Substitutions in a minibinder against an Actinomyces YbjN domain-containing protein

The target is a YbjN domain-containing protein from Actinomyces.

Target sequence: MSRERLARLLVSEGWRGQYNDDGDFQFRVEEDVVICVMLRGPQDEVLNVTGLMMEPIPKSLLDEARFAIDERHRGHLWPQCFWTDNEDAEQTFLIGAHLAVDWEAGVTDQQLELQIEDAVLYCVQAFNDFRDRLGLHS

Starting minibinder: MEPRYLIIKFKDKKGKIRKHYIGLGYKNYGQIFNIYMWLAQFAPDEEFRKKAKEKAKKYKKKGQFKSVSEEELKELLKFLKMNGFKVEKIEEE

Backbone model:
């Protein structure tokens, strides 16, 4: 697996996005979710799909978000959810999620495509659950 | 006393300290696997990343929603501390 192979696959699948300075592919889903597809590991063998829910959340909701994340981890392997400070506003935070798969044994284009699509779906589903629980709408 | 949330601090390529807050409310095998996979990708030290990837393999085949043992949790926490990661309560932040 390589960045060039991943790039060709993403183009052929019609994903519209841009590469950042680290060589990671970023795109938006439903205007309020940013997805980053990354390769990691010494031989680019680890696929990482990370989503960020772009809605700033007031820190007054942090306890509810922590509870919602814990409840989801109770019954779902992927995505692993987290929160992070919002650099653009000190009184807010963002919720993120990620999935990582070790393709050390190799991967077909069909497996890679499916994994990326599933990871995006898992992130969107988790974020919608959090929006519902926190009373957020975009 | 078991930590409620894992705070992972790492330095990005521009030298800025970033923090991710990961819940440890359910210490099941799947979540421990996810934590080791996170460390395998983003830990600053290459040797640590390799060790974390090997640790993740041990959890890959376990019952994903079954709770880990107290010893397995202590092993994770020791591994984090030895490699400069901090586990603390979110309220303290």
């Amino acid at each position: 697996m390589s960045r060039e192979r991943l790039a060709r696959l993403l183009v052929s699948e019609g994903w519209r996005g841009q590469y950042n300075d680290d060589g990671d592919f970023q795109f938006r889903v439903e205007e309020d979710v940013v997805i980053c597809v990354m390769l990691r590991g010494p031989q680019d063998e680890v696929l990482n799909v990370t989503g960020l829910m772009m809605e700033p959340i007031p820190k007054s909701l942090l306890d509810e978000a922590r509870f919602a994340i814990d409840e989801r981890h109770r019954g779902h392997l992927w995505p692993q959810c987290f929160w992070t400070d919002n650099e653009d506003a000190e009184q807010t935070f963002l919720i993120g999620a990620h999935l990582a798969v070790d393709w050390e044994a190799g991967v077909t284009d069909q497996q890679l495509e499916l994994q990326i699509e599933d990871a995006v779906l898992y992130c969107v589903q988790a974020f919608n659950d959090f929006r519902d629980r926190l009373g957020l709408h975009s | 006393m078991e930590p409620r949330y894992l705070i992972i601090k790492f330095k990005d390529k521009k030298g800025k300290i970033r923090k991710h807050y990961i819940g440890l409310g359910y210490k099941n095998y799947g979540q421990i696997f996810n934590i080791y996979m996170w460390l395998a990708q983003f830990a600053p030290d290459e040797e640590f990343r390799k060790k974390a990837k090997e640790k993740a393999k041990k959890y890959k085949k376990k019952g994903q929603f079954k709770s880990v043992s107290e010893e397995e949790l202590k092993e994770l926490l020791k591994f984090l501390k030895m490699n400069g990661f901090k586990v603390e309560k979110i309220e303290e932040e």

None of these binders has been made or assayed, and every structure and binding effect is a prediction.

The first step is p.Phe65Asn, in a binder loop where the phenylalanine rests against target Arg74, Gly75 and His76. Predicted binding is weaker, and the starting design remains the template. Asn65 keeps no lasting contact, probably because a small polar amide cannot cover the surface that the ring did.

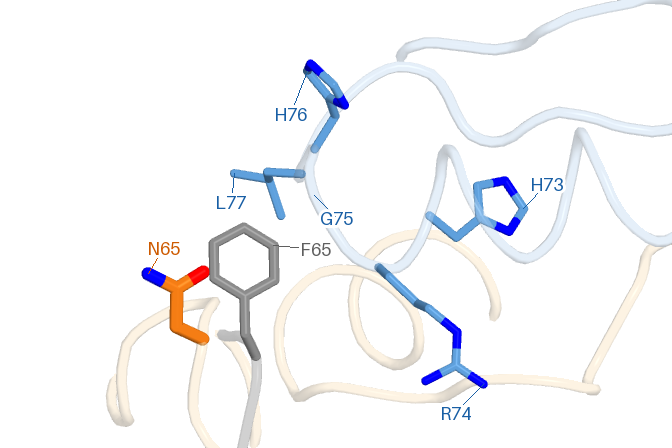
The p.Phe65Asn site beside target Arg74, Gly75 and His76, with the old side chain gray, the new one orange and target residues blue. Only one of the repeated predictions is pictured each time, with dashes for its possible hydrogen bonds; the text counts only contacts that most of the models share.

Next comes p.Gly23Pro, in the binder's second strand, where glycine only grazes target Asp70 and His73. The variant outperforms the template in silico by a wide margin and takes its place. Pro23 nestles against target Arg66, Ile69 and Trp83, and its backbone hydrogen-bonds to His73. The ring likely fills a hollow that glycine left empty, while also stiffening the backbone.

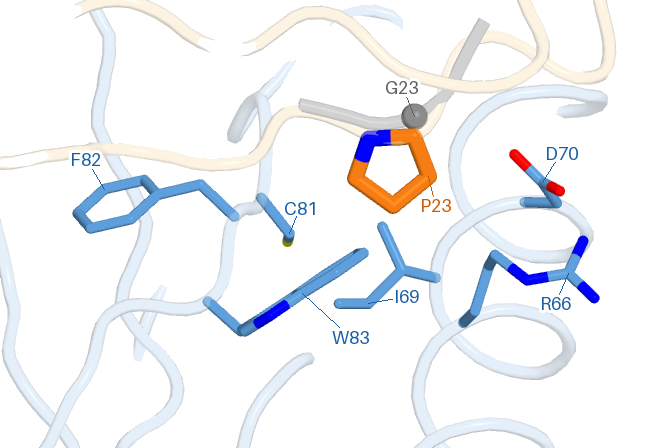
The p.Gly23Pro site with target Arg66, Ile69, Asp70 and Trp83.

In the binder's first helix, p.Gln41Phe replaces a glutamine that lies against target Arg40, Val46 and Asn48 and hydrogen-bonds to the last of these. Predicted binding is essentially unchanged, so the template stays. Phe41 extends the contact to target Met38 and Leu39 but gives up the hydrogen bond, and the two effects may cancel.

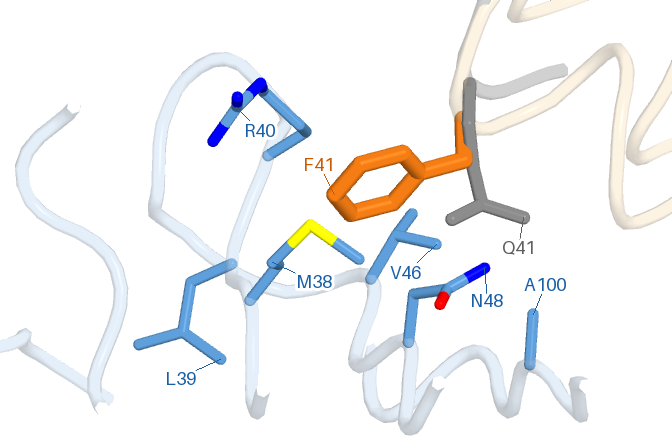
The p.Gln41Phe site with target Met38, Leu39, Arg40, Val46 and Asn48.

One turn earlier, p.Trp38Met exchanges a tryptophan that leans on target His98. The variant performs on a par with the template in silico and is not retained. Met38 of the binder reaches the same histidine, suggesting that a flexible nonpolar chain can stand in for the indole.

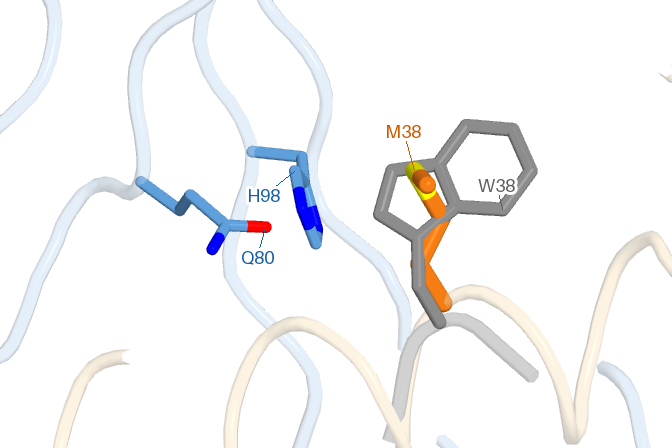
The p.Trp38Met site with target Gln80 and His98.

The substitution p.Pro23Tyr changes the proline seated against target Arg66, Ile69 and Trp83. Predicted binding is much weaker, and Pro23 stays. The complex cannot be modelled reliably, so there are no contacts to read, but tyrosine is plausibly too large for the space.

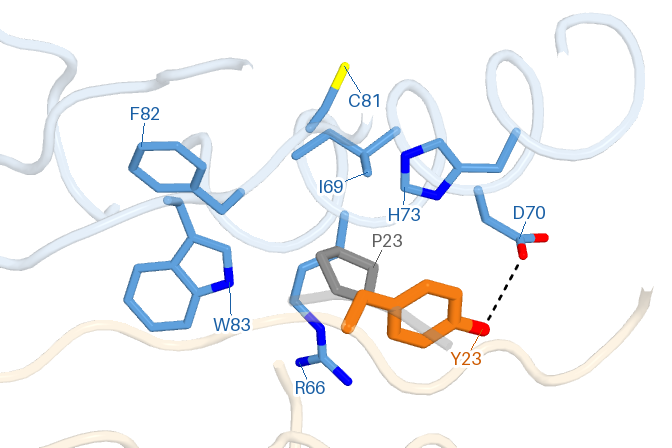
The p.Pro23Tyr site with target Arg66, Ile69, His73 and Trp83.

The following step pairs p.Gly25Asn with p.Tyr26Lys in the loop after the strand. The Gly25 backbone hydrogen-bonds to target Asp70, while Tyr26 covers Asp70 and Arg74 and hydrogen-bonds to Glu71. This pair badly underperforms in silico and is dropped. Asn25 still bonds to Asp70, but Lys26 finds no stable partner despite the nearby acids. Losing the ring is a likely cost, although the glycine may matter too.

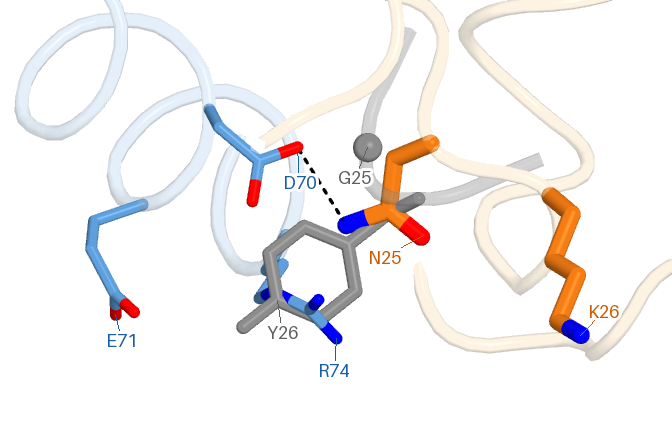
The p.Tyr26Lys and p.Gly25Asn sites with target Asp70, Glu71 and Arg74.

With p.Pro23Arg, a long cationic chain replaces the ring that touches target Arg66, Ile69 and Trp83. The result is far weaker predicted binding, and the template is kept. No dependable binding mode emerges. Bulk may again be the problem, perhaps compounded by positive charge near Arg66.

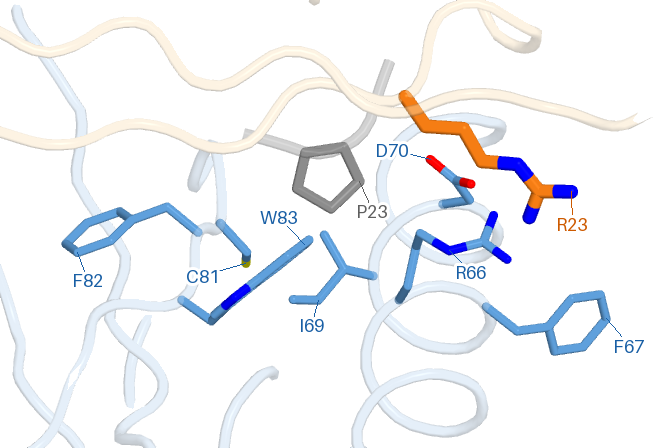
The p.Pro23Arg variant laid onto the earlier design's pose, with target Arg66, Ile69 and Trp83.

Then p.Pro23Gly restores the original glycine at that same site, together with p.Gln41Asn, which shortens the amide bonded to target Asn48. The variant underperforms in silico and is set aside. Gly23 keeps the backbone bond to target His73 but none of proline's packing, while Asn41 loses both the Val46 contact and the Asn48 hydrogen bond. The reversal fits proline's earlier benefit, though the asparagine's share is unknown.

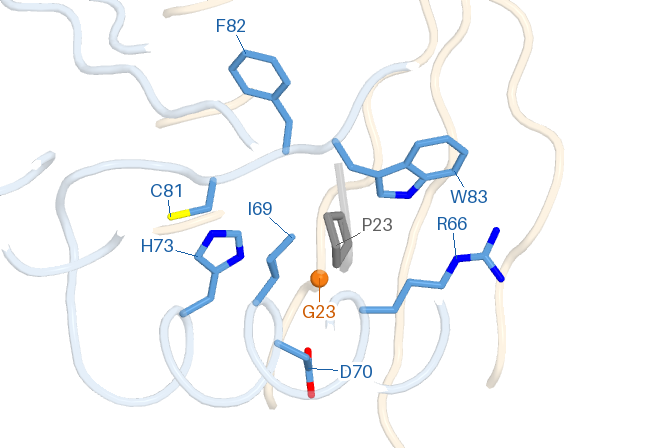
The p.Pro23Gly site with target Arg66, Ile69, His73 and Trp83.

In the first helix, p.Ile35His alters an isoleucine that just brushes target Gln80. Predicted binding weakens sharply, leaving the template in place. His35 gains a hydrogen bond to Gln80, but the backbone bonds from binder Gln31 to Gln80 and from binder Pro23 to target His73 disappear. The imidazole seems to disturb a better existing arrangement.

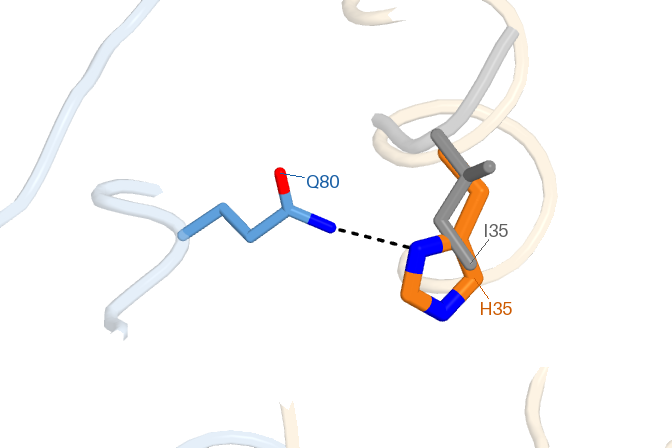
The p.Ile35His site with target Gln80.

Another step combines p.Phe33Tyr, at a helix residue that skims target Leu77 and Trp78, with p.Phe65Leu, whose original ring lies on target Gly75 and His76. There is no appreciable change in silico, and neither is adopted. Tyr33 remains peripheral, while Leu65 holds on to Gly75. Set beside the asparagine result, this suggests that position 65 needs nonpolar bulk more than aromaticity.

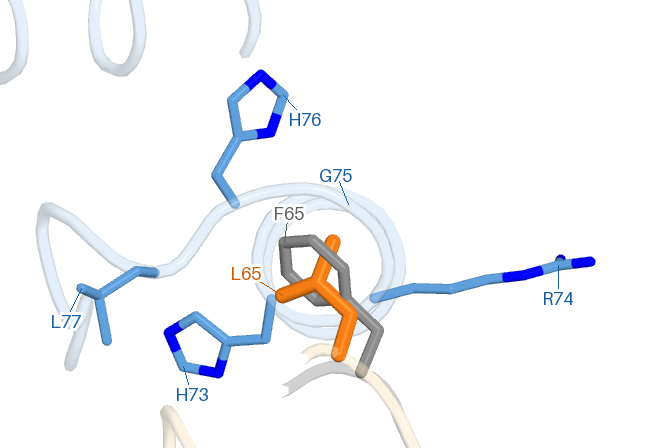
The p.Phe65Leu site with target Arg74, Gly75 and His76.

Next door, p.Gln64Ile replaces a loop glutamine in marginal contact with target Leu77. Predicted binding holds level, and the template stands. Ile64 and binder Phe33 now both press on Leu77, but this added nonpolar contact apparently contributes little.

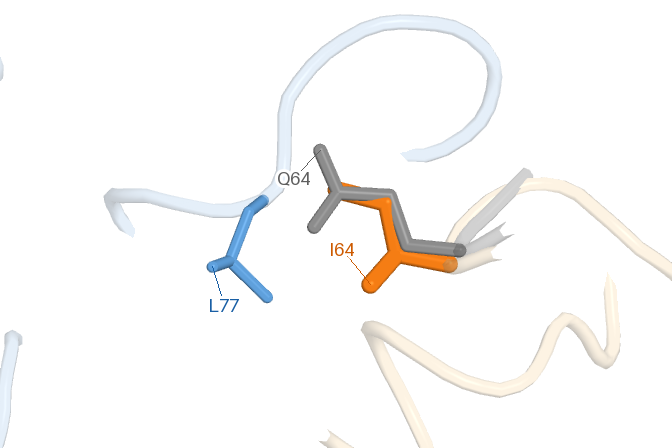
The p.Gln64Ile site with target Leu77.

The substitutions p.Tyr21Ala and p.Lys57Ala arrive together. Tyr21, in the second strand, pairs backbone to backbone with target Trp83, lies along Trp83, Thr84 and Asp85, and hydrogen-bonds to Asp85. Lys57, in the second helix, forms a salt bridge with target Glu104. The variant heavily underperforms in silico and is discarded. Its placement on the target is too uncertain to interpret. Alanine can supply neither the aromatic packing nor the charge, and either loss could be responsible.

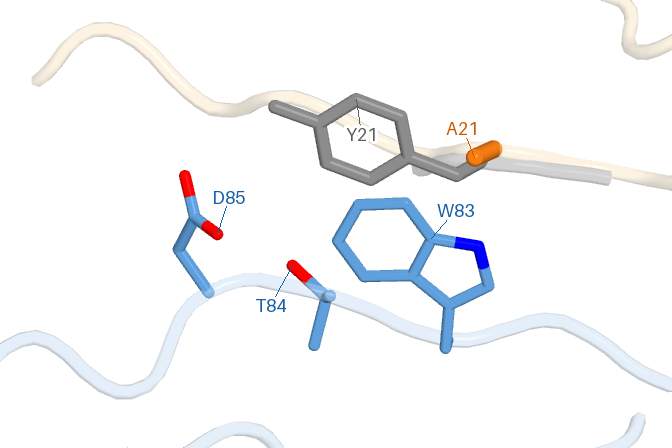
The p.Tyr21Ala site with target Trp83, Thr84 and Asp85.

The next pair is p.His20Trp and p.Lys53Arg. In the strand, His20 contacts target Phe82, and in the second helix, Lys53 forms salt bridges with target Glu45, Asp102 and Glu104. Predicted binding is stronger, and this variant, still carrying Pro23, becomes the template. Trp20 spans target Thr50, Phe82 and His98, while Arg53 lies against Glu45 and keeps the bridges to Glu45 and Asp102. Broader coverage of the target's sheet by the indole is an attractive explanation, but neither substitution is tried alone.

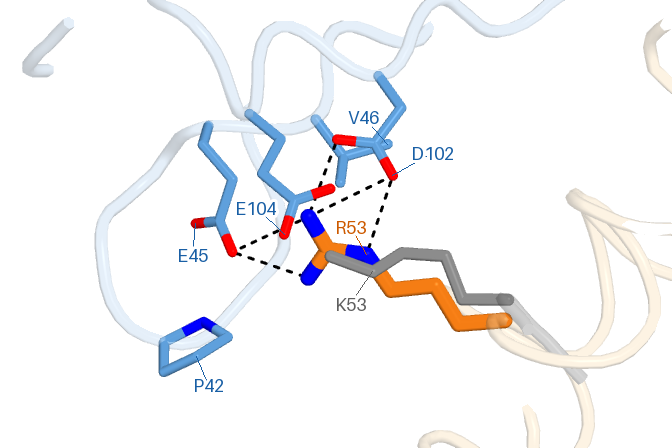
The p.Lys53Arg site with target Glu45, Asp102 and Glu104.

On this background, p.Tyr21His changes the ring lying on target Trp83, and p.Gln41Phe again replaces the glutamine at target Arg40, Val46 and Asn48. Together they give much weaker predicted binding and are not kept. His21 preserves the strand pairing and Trp83 contact, and Phe41 packs as it did before, but binder Pro23 loses touch with Trp83. Since Phe41 alone was neutral on the previous template, suspicion falls on the smaller, more polar histidine, without proof.

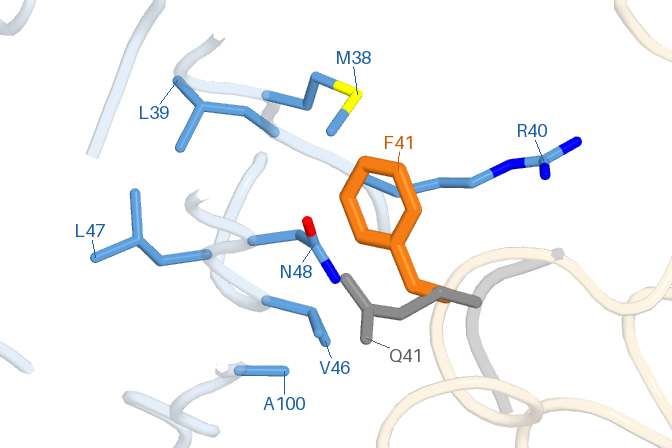
The p.Gln41Phe site with target Met38, Arg40, Val46 and Asn48.

Near the start of the first helix, p.Gly30Lys adds a side chain where glycine lightly meets target Leu77. The variant underperforms the template severely in silico and goes no further. No trustworthy complex is obtained. The helix may approach the target too closely here to admit a lysine.

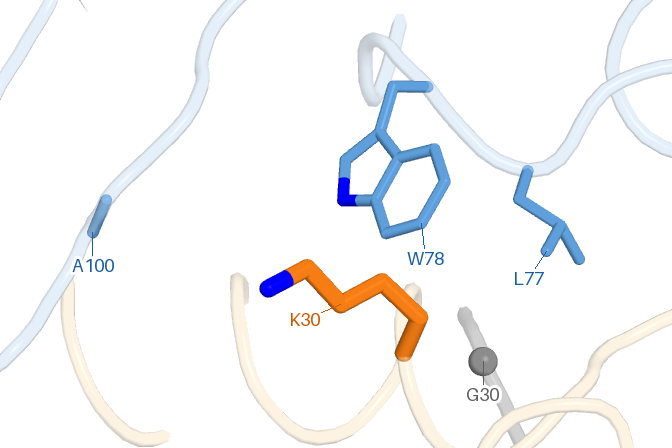
The p.Gly30Lys site with target Leu77, Trp78 and Ala100.

In the same helix, p.Gln31Glu is coupled with p.Ala40Phe. Gln31 rests on target His73 and hydrogen-bonds to Gln80 and the His76 backbone, whereas Ala40 has no regular partner. Predicted binding is far weaker, so the template is unchanged. Phe40 reaches target Arg40 and Val46, but Glu31 loses the hydrogen bonds and scarcely meets the target. A carboxylate cannot donate to a backbone carbonyl as an amide can, which may explain part of the decline.

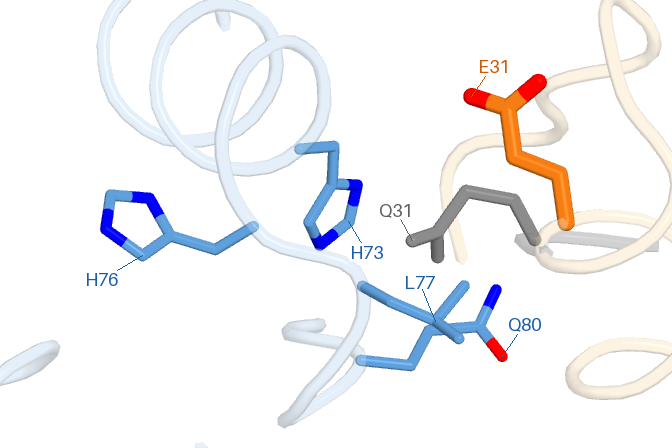
The p.Gln31Glu site with target His73, His76, Leu77 and Gln80.

A further step joins p.Phe33Tyr, on the fringe of target Leu77 and Trp78, with p.Ala40Phe, at the alanine that makes no consistent contact. This combination underperforms in silico and is not carried forward. Tyr33 only skirts target Ala100 and Asp102. Phe40 settles on target Arg40, Gly41 and Val46, while binder Gln41 loses Val46 and binder Phe42 loses Met38 and Arg40. The added ring may be displacing its neighbors, though its effect is not isolated.

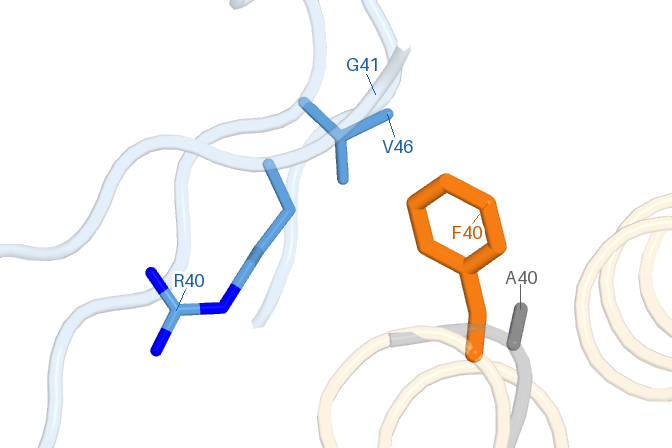
The p.Ala40Phe site with target Arg40, Gly41 and Val46.

With p.Phe42Tyr, a hydroxyl is added to the helix residue packed against target Met38, Arg40 and Asn48. Predicted binding drops steeply, and the phenylalanine stays. Tyr42 makes only glancing contact with Met38 and Asn48, suggesting that the site has no room or polar partner for the hydroxyl.

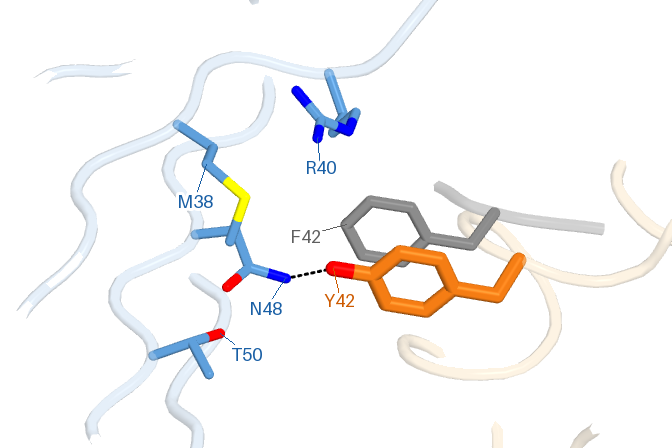
The p.Phe42Tyr site with target Met38, Arg40, Asn48 and Thr50.

The best design overall carries p.His20Trp, p.Gly23Pro and p.Lys53Arg. It far outperforms the starting minibinder in silico, and its interface is modelled with confidence.

Final sequence: MEPRYLIIKFKDKKGKIRKWYIPLGYKNYGQIFNIYMWLAQFAPDEEFRKKAREKAKKYKKKGQFKSVSEEELKELLKFLKMNGFKVEKIEEE

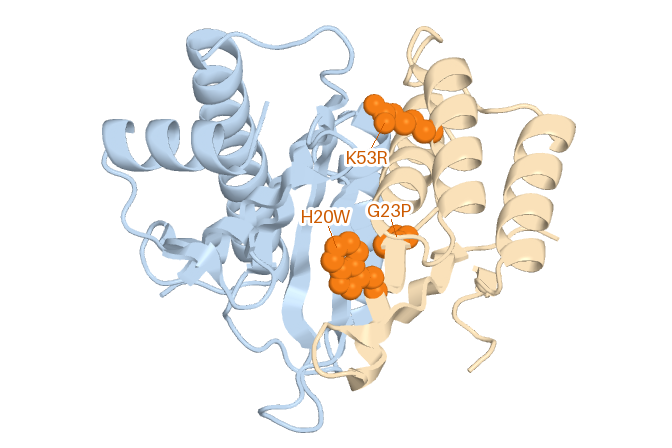
The whole final complex, with the target pale blue, the binder pale orange and side chains that differ from the start as orange spheres.

For this target, the predictions favor a binder strand paired with target Trp83, carrying tyrosine at position 21 and a compact proline at 23 against target Arg66 and Ile69. They also favor Trp20 over target Phe82 and Arg53 at target Glu45 and Asp102, supported only as a pair. Evidence from combined substitutions argues for keeping binder Gly25, Tyr26 and the Gln31 amide along the target's Asp70 to Gln80 stretch, and Lys57 opposite target Glu104.

Elsewhere in the binder, the predictions favor glycine at 30, isoleucine at 35, phenylalanine at 42 and a sizeable nonpolar residue at 65, while positions 38, 41 and 64 tolerate the nonpolar replacements tried. They disfavor long or bulky side chains at 23, lysine at 30, histidine at 35, a hydroxyl at 42, asparagine at 65 and probably a ring at 40. New contacts are not expected to help when they displace existing packing or hydrogen bonds.